# A nanobody against TusD: side chains and recognition

The target is TusD, a sulfurtransferase complex subunit from Buchnera aphidicola.

Target sequence: MKFTIIVSSGIEKQGLISAYLFSYHLLKLKHKLIGVFFYSEGVLNSNSMILKKEKKLDVICKWEFLSNKFHFPLHICSNAGLRKGILSNVDAGILGFQEGNLRNSFQYSGLSEWFALVSKCDRMIHF

Starting nanobody (VHH, 117 residues): QVQLVESGGGLVQSGDSLRLSCTASGRTSSIIMMGWYRQAPGKRRELVADIFRSGITLYADSVKGRFTISRDNTKDTVYLQMNSLKPEDTAVYYCNAIDIDYLPEYWGKGTQVTVSS

The two are predicted to dock like this:
């Protein structure tokens, strides 16, 4: 089966961790994960400047490991990202900052990426 | 700590049904996922089904449509209803639970399911 995962849960919320476990287990069962889309409060998870409690914030690194190993994108909604202060290096430069705070493994995405995910998946699970 | 106790295994014939139970005790409020694995003799342990606190389920393709995982949140109990059993379903079935804090896994001792032809 082909899965799309939607994450609206913010930093250190149960929904974020449940989404990770679901993604890990669906891949263990040899299903396909075609992408993960973060929006609303979920975009905050892509912030590279969050202070990490060494043991508790490991979940985002685990996401990045899965994304790299199984070759699926980590999307963030660009409009929600910008509204919540998540800036690419390009946007940060335009606004006069030295660098952005979007983690390298995440990518800004809009309606076209959303429609591609929706059209390709068999199941869409929202966390 | 969390302890998991499985029950409901046994010897059945091909085509029969069986229902496994797993009851969690101890500090169970932080468990976000429970599930079933199985291990046949000489094979690796494989994931069979998961159920999340929200009620979302996930199945291995080999059991989809025959097995149903369900949860009674009031009793911290997870069930695996196994219908149309086949000899290849013969295995030790293990209950598994994952805690939200640092994701430690808890395992039951397992219950034997044997399906004769």
């Amino acid at each position: 089966m082909k899965f799309t995962i939607i994450v609206s849960s913010g930093i250190e919320k149960q929904g974020l961790i449940s989404a990770y476990l679901f993604s890990y287990h669906l891949l263990k069962l040899k299903h396909k994960l075609i992408g993960v889309f973060f929006y609303s409060e979920g975009v905050l998870n892509s912030n590279s400047m969050i202070l990490k409690k060494e043991k508790k914030l490991d979940v985002i690194c685990k996401w990045e490991f899965l994304s790299n190993k199984f070759h699926f994108p980590l999307h963030i909604c660009s409009n929600a990202g910008l509204r919540k202060g998540i800036l690419s290096n390009v946007d940060a430069g335009i606004l006069g900052f030295q660098e952005g705070n979007l983690r390298n493994s995440f990518q800004y995405s809009g309606l076209s990426e959303w429609f591609a995910l929706v059209s390709k998946c068999d199941r869409m699970i929202h966390f | 700590q969390v302890q998991l106790v499985e029950s409901g295994g046994g010897l059945v014939q091909s085509g029969d049904s069986l229902r496994l139970s797993c009851t969690a005790s101890g500090r169970t409020s932080s468990i976000i996922m429970m599930g079933w694995y199985r291990q046949a003799p000489g094979k690796r342990r494989e994931l069979v089904a998961d159920i999340f606190r929200s009620g979302i389920t996930l199945y291995a393709d080999s059991v989809k449509g025959r097995f149903t995982i369900s949860r009674d949140n009031t009793k911290d109990t997870v069930y695996l209803q196994m219908n149309s059993l086949k000899p290849e379903d013969t295995a030790v079935y293990y209950c598994n639970a994952i805690d939200i804090d640092y994701l430690p896994e808890y395992w039951g001792k397992g219950t034997q399911v044997t399906v004769s032809s």

Numbering runs sequentially along each chain, not by an antibody scheme. The site on the target comprises a helical face from Q14 to L29, strand residues F3, R123, I125 and F127, and a flank around K55 to K62. The nanobody meets it with its framework and all three binding loops, CDR1 to CDR3.

Every structure here is computed, and every verdict on binding is a prediction rather than a measurement. Each step modifies the running best, initially the starting design, and is compared with it.

## Step 1: F to Q at position 52

The expectation is that this substitution weakens binding. In CDR2, F52 lies against the target's L21 and F22. Glutamine trades those contacts for a hydrogen bond to the backbone of target S18, apparently poor compensation for lost nonpolar packing.

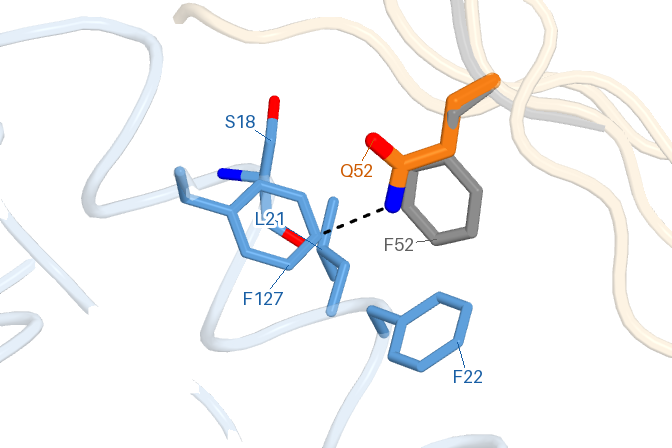
F to Q at position 52 near target S18, L21, F22 and F127, with the old side chain gray, the new one orange and the target blue. In every panel, a dashed line is a polar contact in that particular model; some don't hold up in repeat predictions, and the text doesn't count them.

## Step 2: F to R at position 52

With arginine here, predicted binding worsens greatly. No reliable pose emerges, so new contacts cannot be assigned. Burying a charge against the target's L21 and F22 is plausibly too costly.

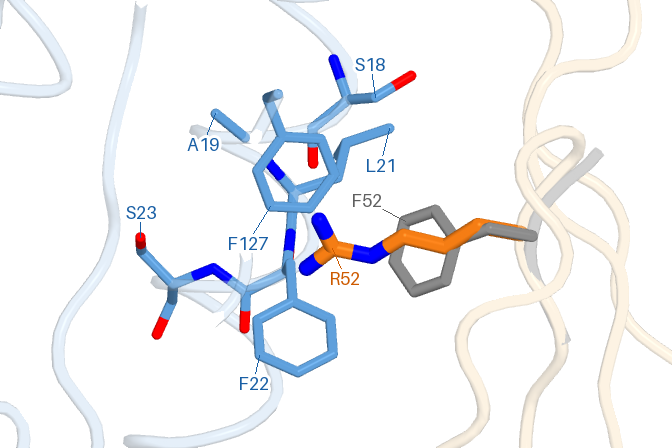
F to R at position 52, superimposed near target S18, L21, F22 and F127.

## Step 3: I to L at position 56

The substitution is about neutral for predicted affinity. Both isomers cover the target's F22, I125 and F127, suggesting that this CDR2 position tolerates a change in branching. I56 stays.

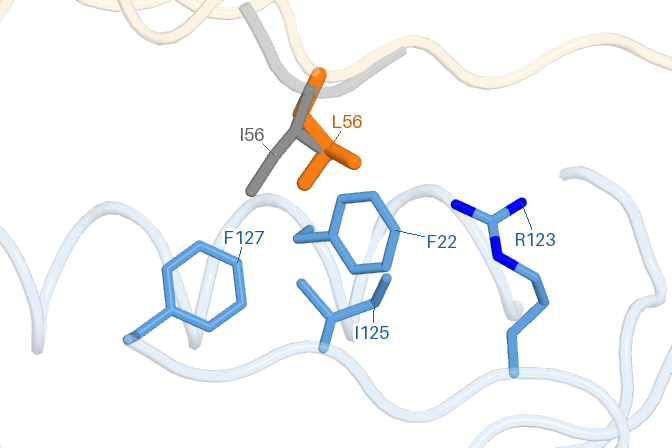
I to L at position 56 beside target F22, I125 and F127.

## Step 4: I to V at position 32, L to Y at position 58

In this variant, modelled recognition is far poorer, and no dependable complex forms. I32 in CDR1 normally touches target Q14 and L21, while L58 in CDR2 nestles among target F3, F22, H25, L26 and L29. Tyrosine may overfill that pocket, but the two substitutions are not separated.

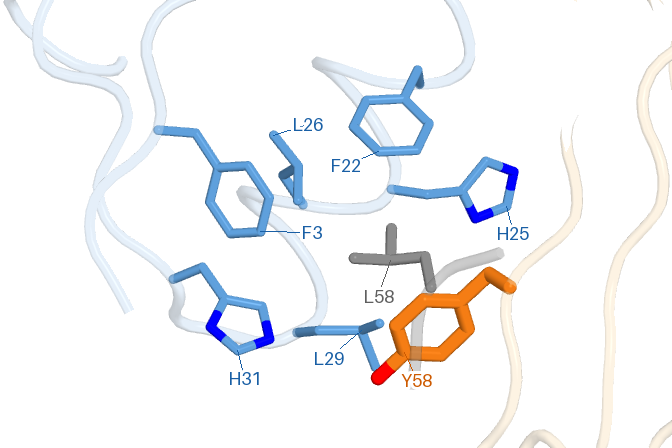
L to Y at position 58 among target F3, F22, H25, L26 and L29.

## Step 5: I to E at position 100, Y to N at position 102

Computed against the running best, the pair is strongly negative for binding and yields no trustworthy pose. In CDR3, I100 rests on target Q14 and I17, and Y102 on target K56. Both replacements give up nonpolar surface, and either could be responsible.

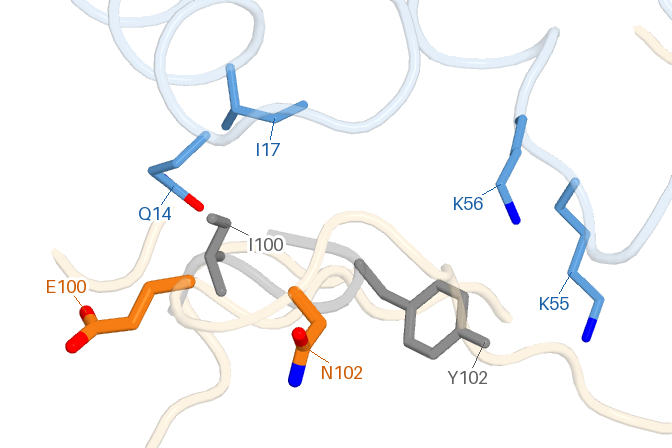
I to E at position 100 and Y to N at position 102 near target Q14, I17, K55 and K56.

## Step 6: D to H at position 50, R to F at position 53

These CDR2 substitutions are expected to weaken binding severely, and the model cannot place the binder with confidence. D50 hydrogen-bonds to target H25, whereas R53 only grazes target Q14. Disturbing that bond is the likelier cause, though unproven.

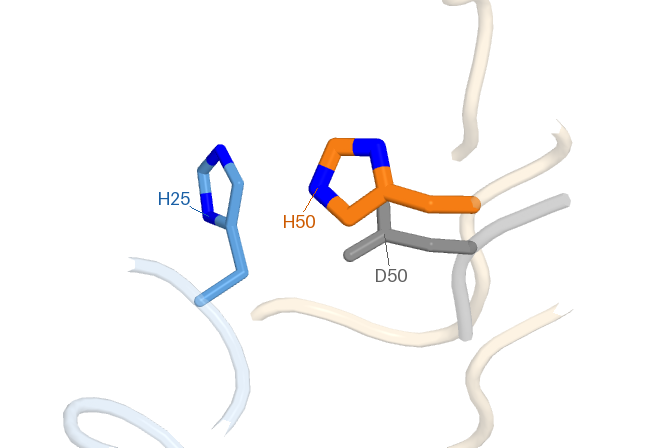
D to H at position 50 beside target H25.

## Step 7: P to D at position 104

With this CDR3 substitution, predicted binding improves, and the variant becomes the running best. Neither residue holds a steady contact with the target. Elsewhere, binder L103 gains target K62, and binder I32 shifts from target L21 to S18. Removing proline's backbone constraint may let the loop settle differently, but the contacts give no direct explanation.

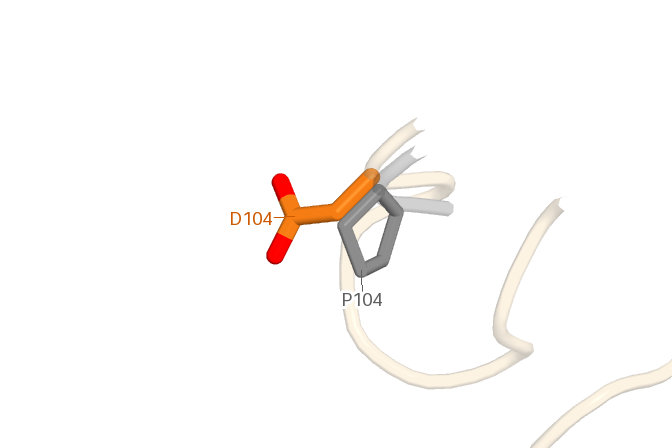
P to D at position 104, with no target residue close enough to draw.

## Step 8: D to T at position 101, Y to R at position 102

Together the substitutions sharply reduce predicted affinity, leaving no credible pose. In the running best, D101 merely brushes target L57, and Y102 skims target K55, K56 and L57. Arginine could be repelled by those lysines, although this pair alone cannot establish that.

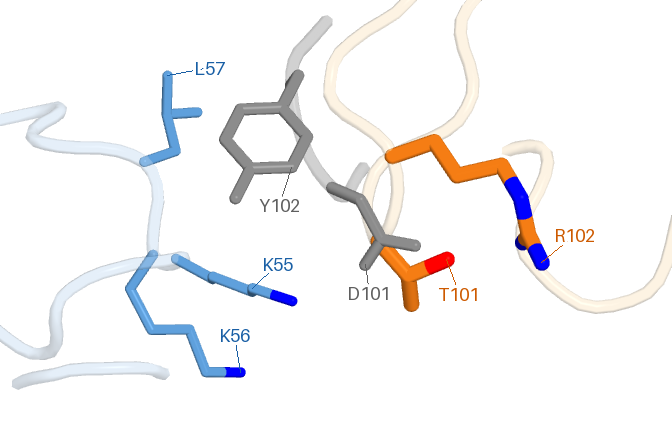
D to T at position 101 and Y to R at position 102, superimposed near target K55, K56 and L57.

## Step 9: Y to W at position 59, D to T at position 101

In this variant, modelled recognition is better, and both substitutions are carried forward. In CDR2, Y59 has only glancing contact with target L29 and H31. W59 makes a backbone hydrogen bond to H31 and lies against target R123, an arrangement suited to a broad aromatic ring.

T101, like aspartate, hardly reaches target L57. Binder L47 gains target K28 and binder Y102 gains target E54, while binder L103 loses target Y20, L21 and K62. The contacts point toward tryptophan, but the credit belongs to the pair.

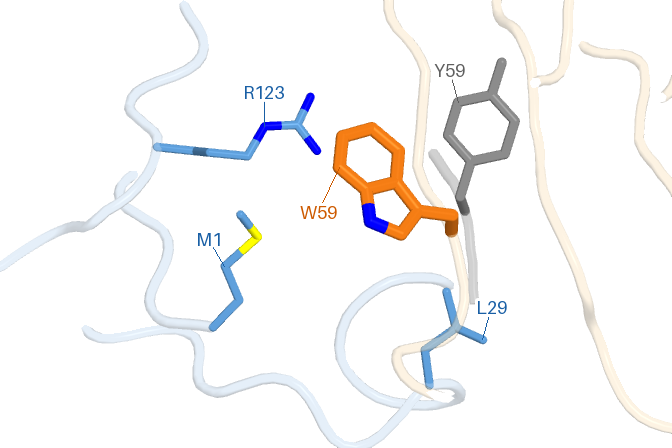
Y to W at position 59 near target M1, L29 and R123.

## Step 10: Y to R at position 102

Computed against the new running best, arginine is strongly negative for binding. Y102 leans on target E54, but R102 forms no salt bridge there. The binder adopts another pose, with arginine just brushing target Q14. Since T101 is tolerated in step 9, arginine probably also explains step 8.

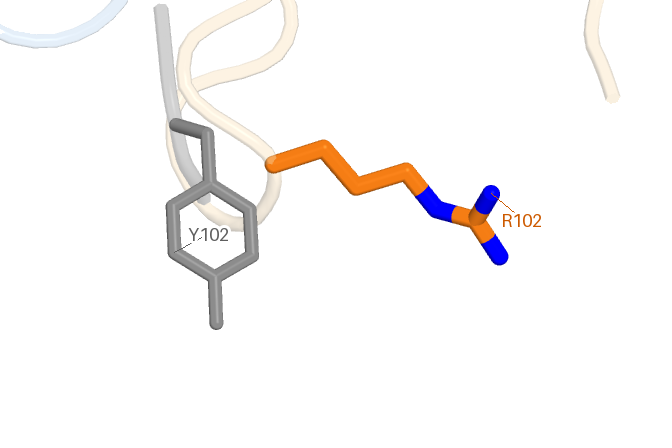
Y to R at position 102, with the binders superimposed and no target residue close enough to draw.

## Step 11: I to L at position 98

The prediction is that this CDR3 substitution weakens binding. Both residues touch target L21, while binder Y102 exchanges its contact with target E54 for a backbone hydrogen bond to target K56. Isoleucine's branching near the backbone may help shape the loop, though the contacts leave the cause unclear.

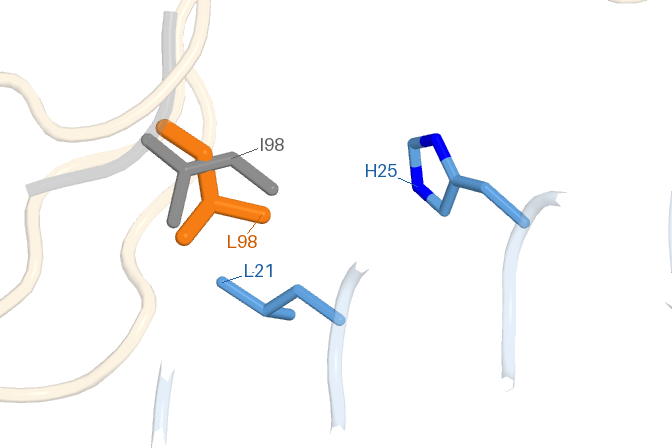
I to L at position 98 beside target L21 and H25.

## Step 12: F to I at position 52

With isoleucine here, predicted binding roughly holds, and F52 stays. The smaller side chain keeps target F22, releases S18 and L21, and reaches F127. Binder M33 picks up target L21, binder D50 loses its packing against target H25, and CDR3 contacts shift. An aromatic ring thus appears dispensable.

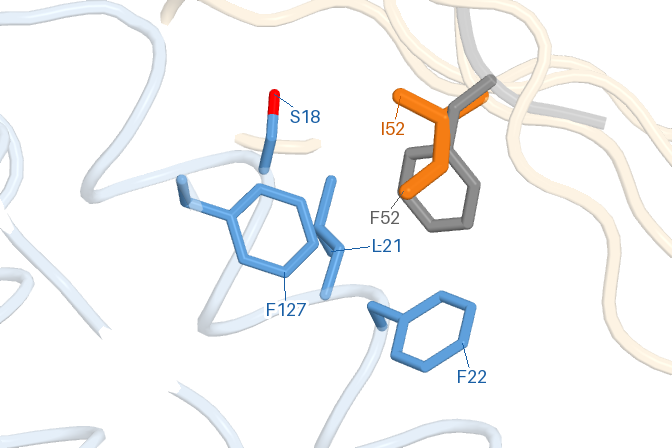
F to I at position 52 near target S18, L21, F22 and F127.

## Step 13: I to F at position 98

The substitution reduces predicted affinity. Phenylalanine still meets target L21, and binder L103 gains target I17 and K56, but binder I56 loses target F127 and binder Y102 loses target E54. Together with step 11, this suggests that shape matters here beyond hydrophobicity.

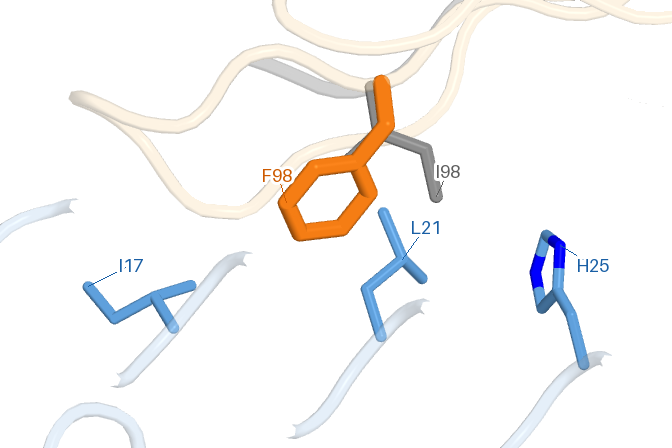
I to F at position 98 near target I17, L21 and H25.

## Step 14: L to F at position 58

In this variant, modelled recognition is far poorer, with no convincing pose. The target pocket lined by F3, F22, H25, L26 and L29 seems to fit leucine too closely to admit a ring. That would also account for the tyrosine variant in step 4.

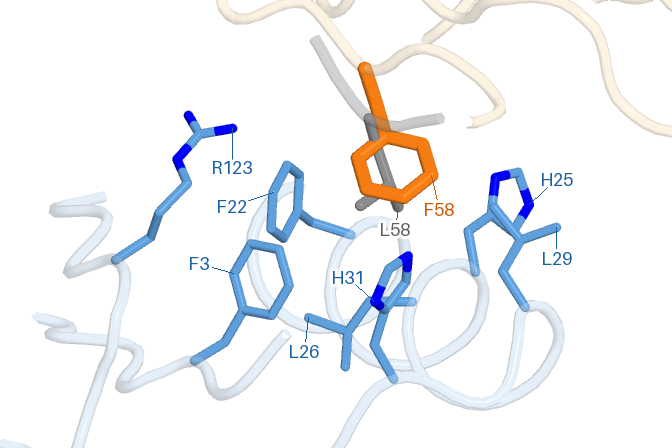
L to F at position 58 among target F3, F22, H25, L26 and L29.

## Step 15: W to N at position 59

Computed against the running best, asparagine is negative for binding. The backbone hydrogen bond to target H31 survives, but the contact with target R123 disappears. This supports a contribution from the tryptophan ring itself.

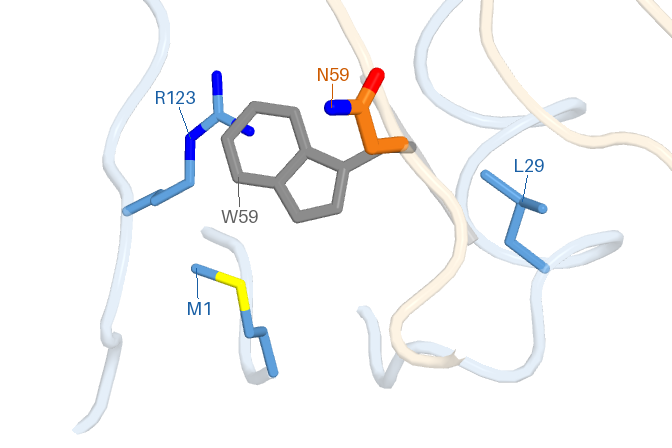
W to N at position 59 near target M1, L29 and R123.

## Step 16: F to L at position 52

This substitution is expected to strengthen binding, and it joins the running best. Leucine keeps target S18 and F22 and adds F127, while binder M33 takes over target L21. Binder Y102 moves from target E54 to a hydrogen bond with the backbone of K55, and binder L103 gains target Y20.

Isoleucine produces similar shifts without a gain. Leucine's advantage may lie in preserving both the S18 contact and the packing of binder D50 against target H25.

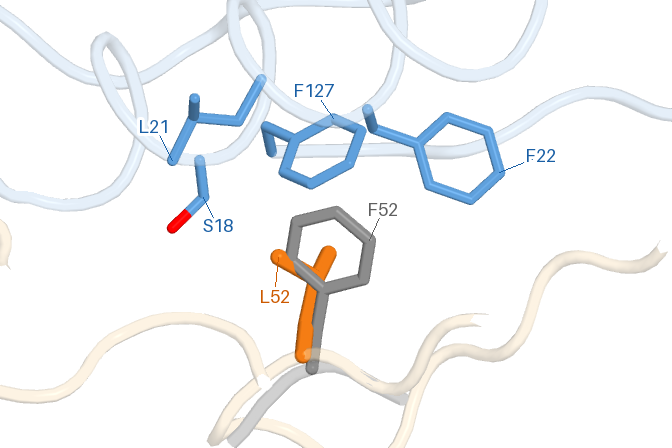
F to L at position 52 near target S18, L21, F22 and F127.

## Step 17: Y to R at position 102

With arginine in this new background, predicted binding again worsens greatly. Y102 lies along target K55 and bonds to its backbone, whereas R102 finds no lasting partner and the pose changes. The lysine-rich flank appears inhospitable to another positive charge.

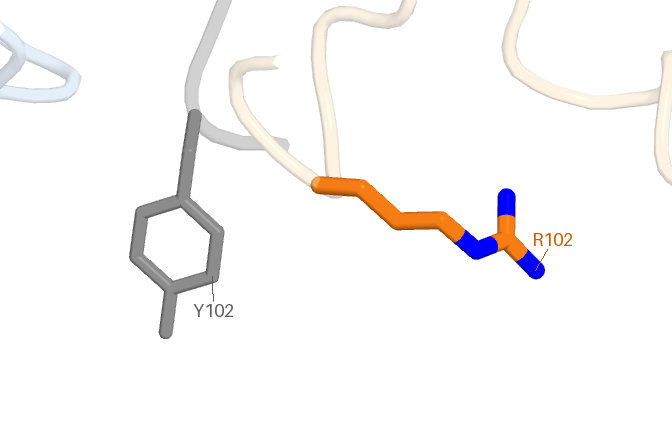
Y to R at position 102, with the binders overlaid and no target residue near enough to show.

## Step 18: Y to F at position 102, L to E at position 103

The paired substitutions reduce predicted affinity. F102 lacks tyrosine's hydroxyl and leaves target K55 for I17, Y20, L21, V59 and K62. E103 forms a salt bridge with target K56 but abandons leucine's contacts with target Y20, L21, L57 and K62. The new interactions apparently fail to repay those lost, and neither substitution can be blamed alone.

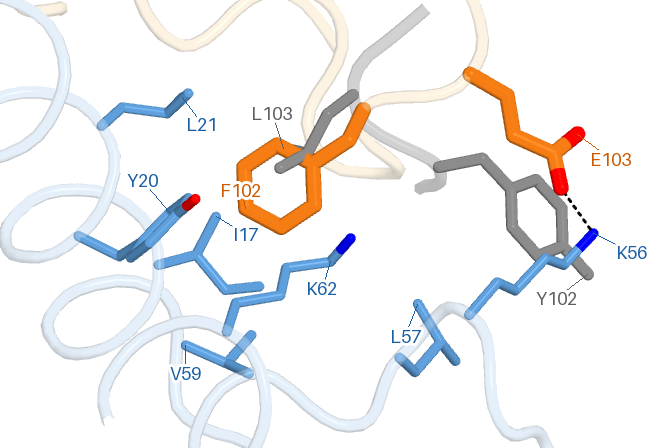
Y to F at position 102 and L to E at position 103 near target I17, Y20, L21, K56, L57 and K62.

## The resulting design

The overall best comes from step 16. It carries L52, W59, T101 and D104, has a confidently modelled interface, and is predicted to bind far better than the starting design.

Final sequence: QVQLVESGGGLVQSGDSLRLSCTASGRTSSIIMMGWYRQAPGKRRELVADILRSGITLWADSVKGRFTISRDNTKDTVYLQMNSLKPEDTAVYYCNAIDITYLDEYWGKGTQVTVSS

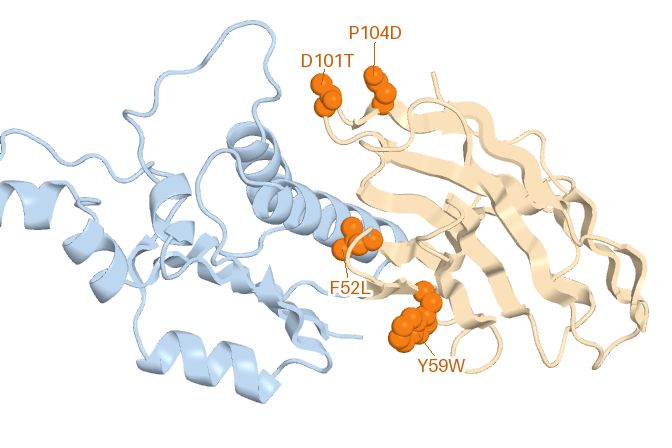
The whole complex, with the target pale blue, the binder pale orange and side chains differing from the start as orange spheres.

## What the target wants from a binder

The predictions favor a closely fitted nonpolar CDR2. That means leucine at 52 against target S18, F22 and F127, isoleucine or leucine at 56 over F22, I125 and F127, and leucine at 58 in the pocket between F3 and the helix. At 59 they favor tryptophan against target R123.

Around this core, binder D50 and Y37 hydrogen-bond to target H25 and K28, the backbone at 57 and 59 bonds to target R123 and H31, and binder I32, M33 and L47 cover the helix. None of these features is tested alone.

In CDR3, the predictions favor isoleucine at 98 on target L21, tyrosine at 102 beside target K55, and aspartate over proline at 104. Nonpolar I100 and L103 are best retained, though that evidence comes from paired substitutions.

The models argue against polar or charged residues at 52, rings at 58, leucine or phenylalanine at 98, asparagine at 59 and arginine at 102.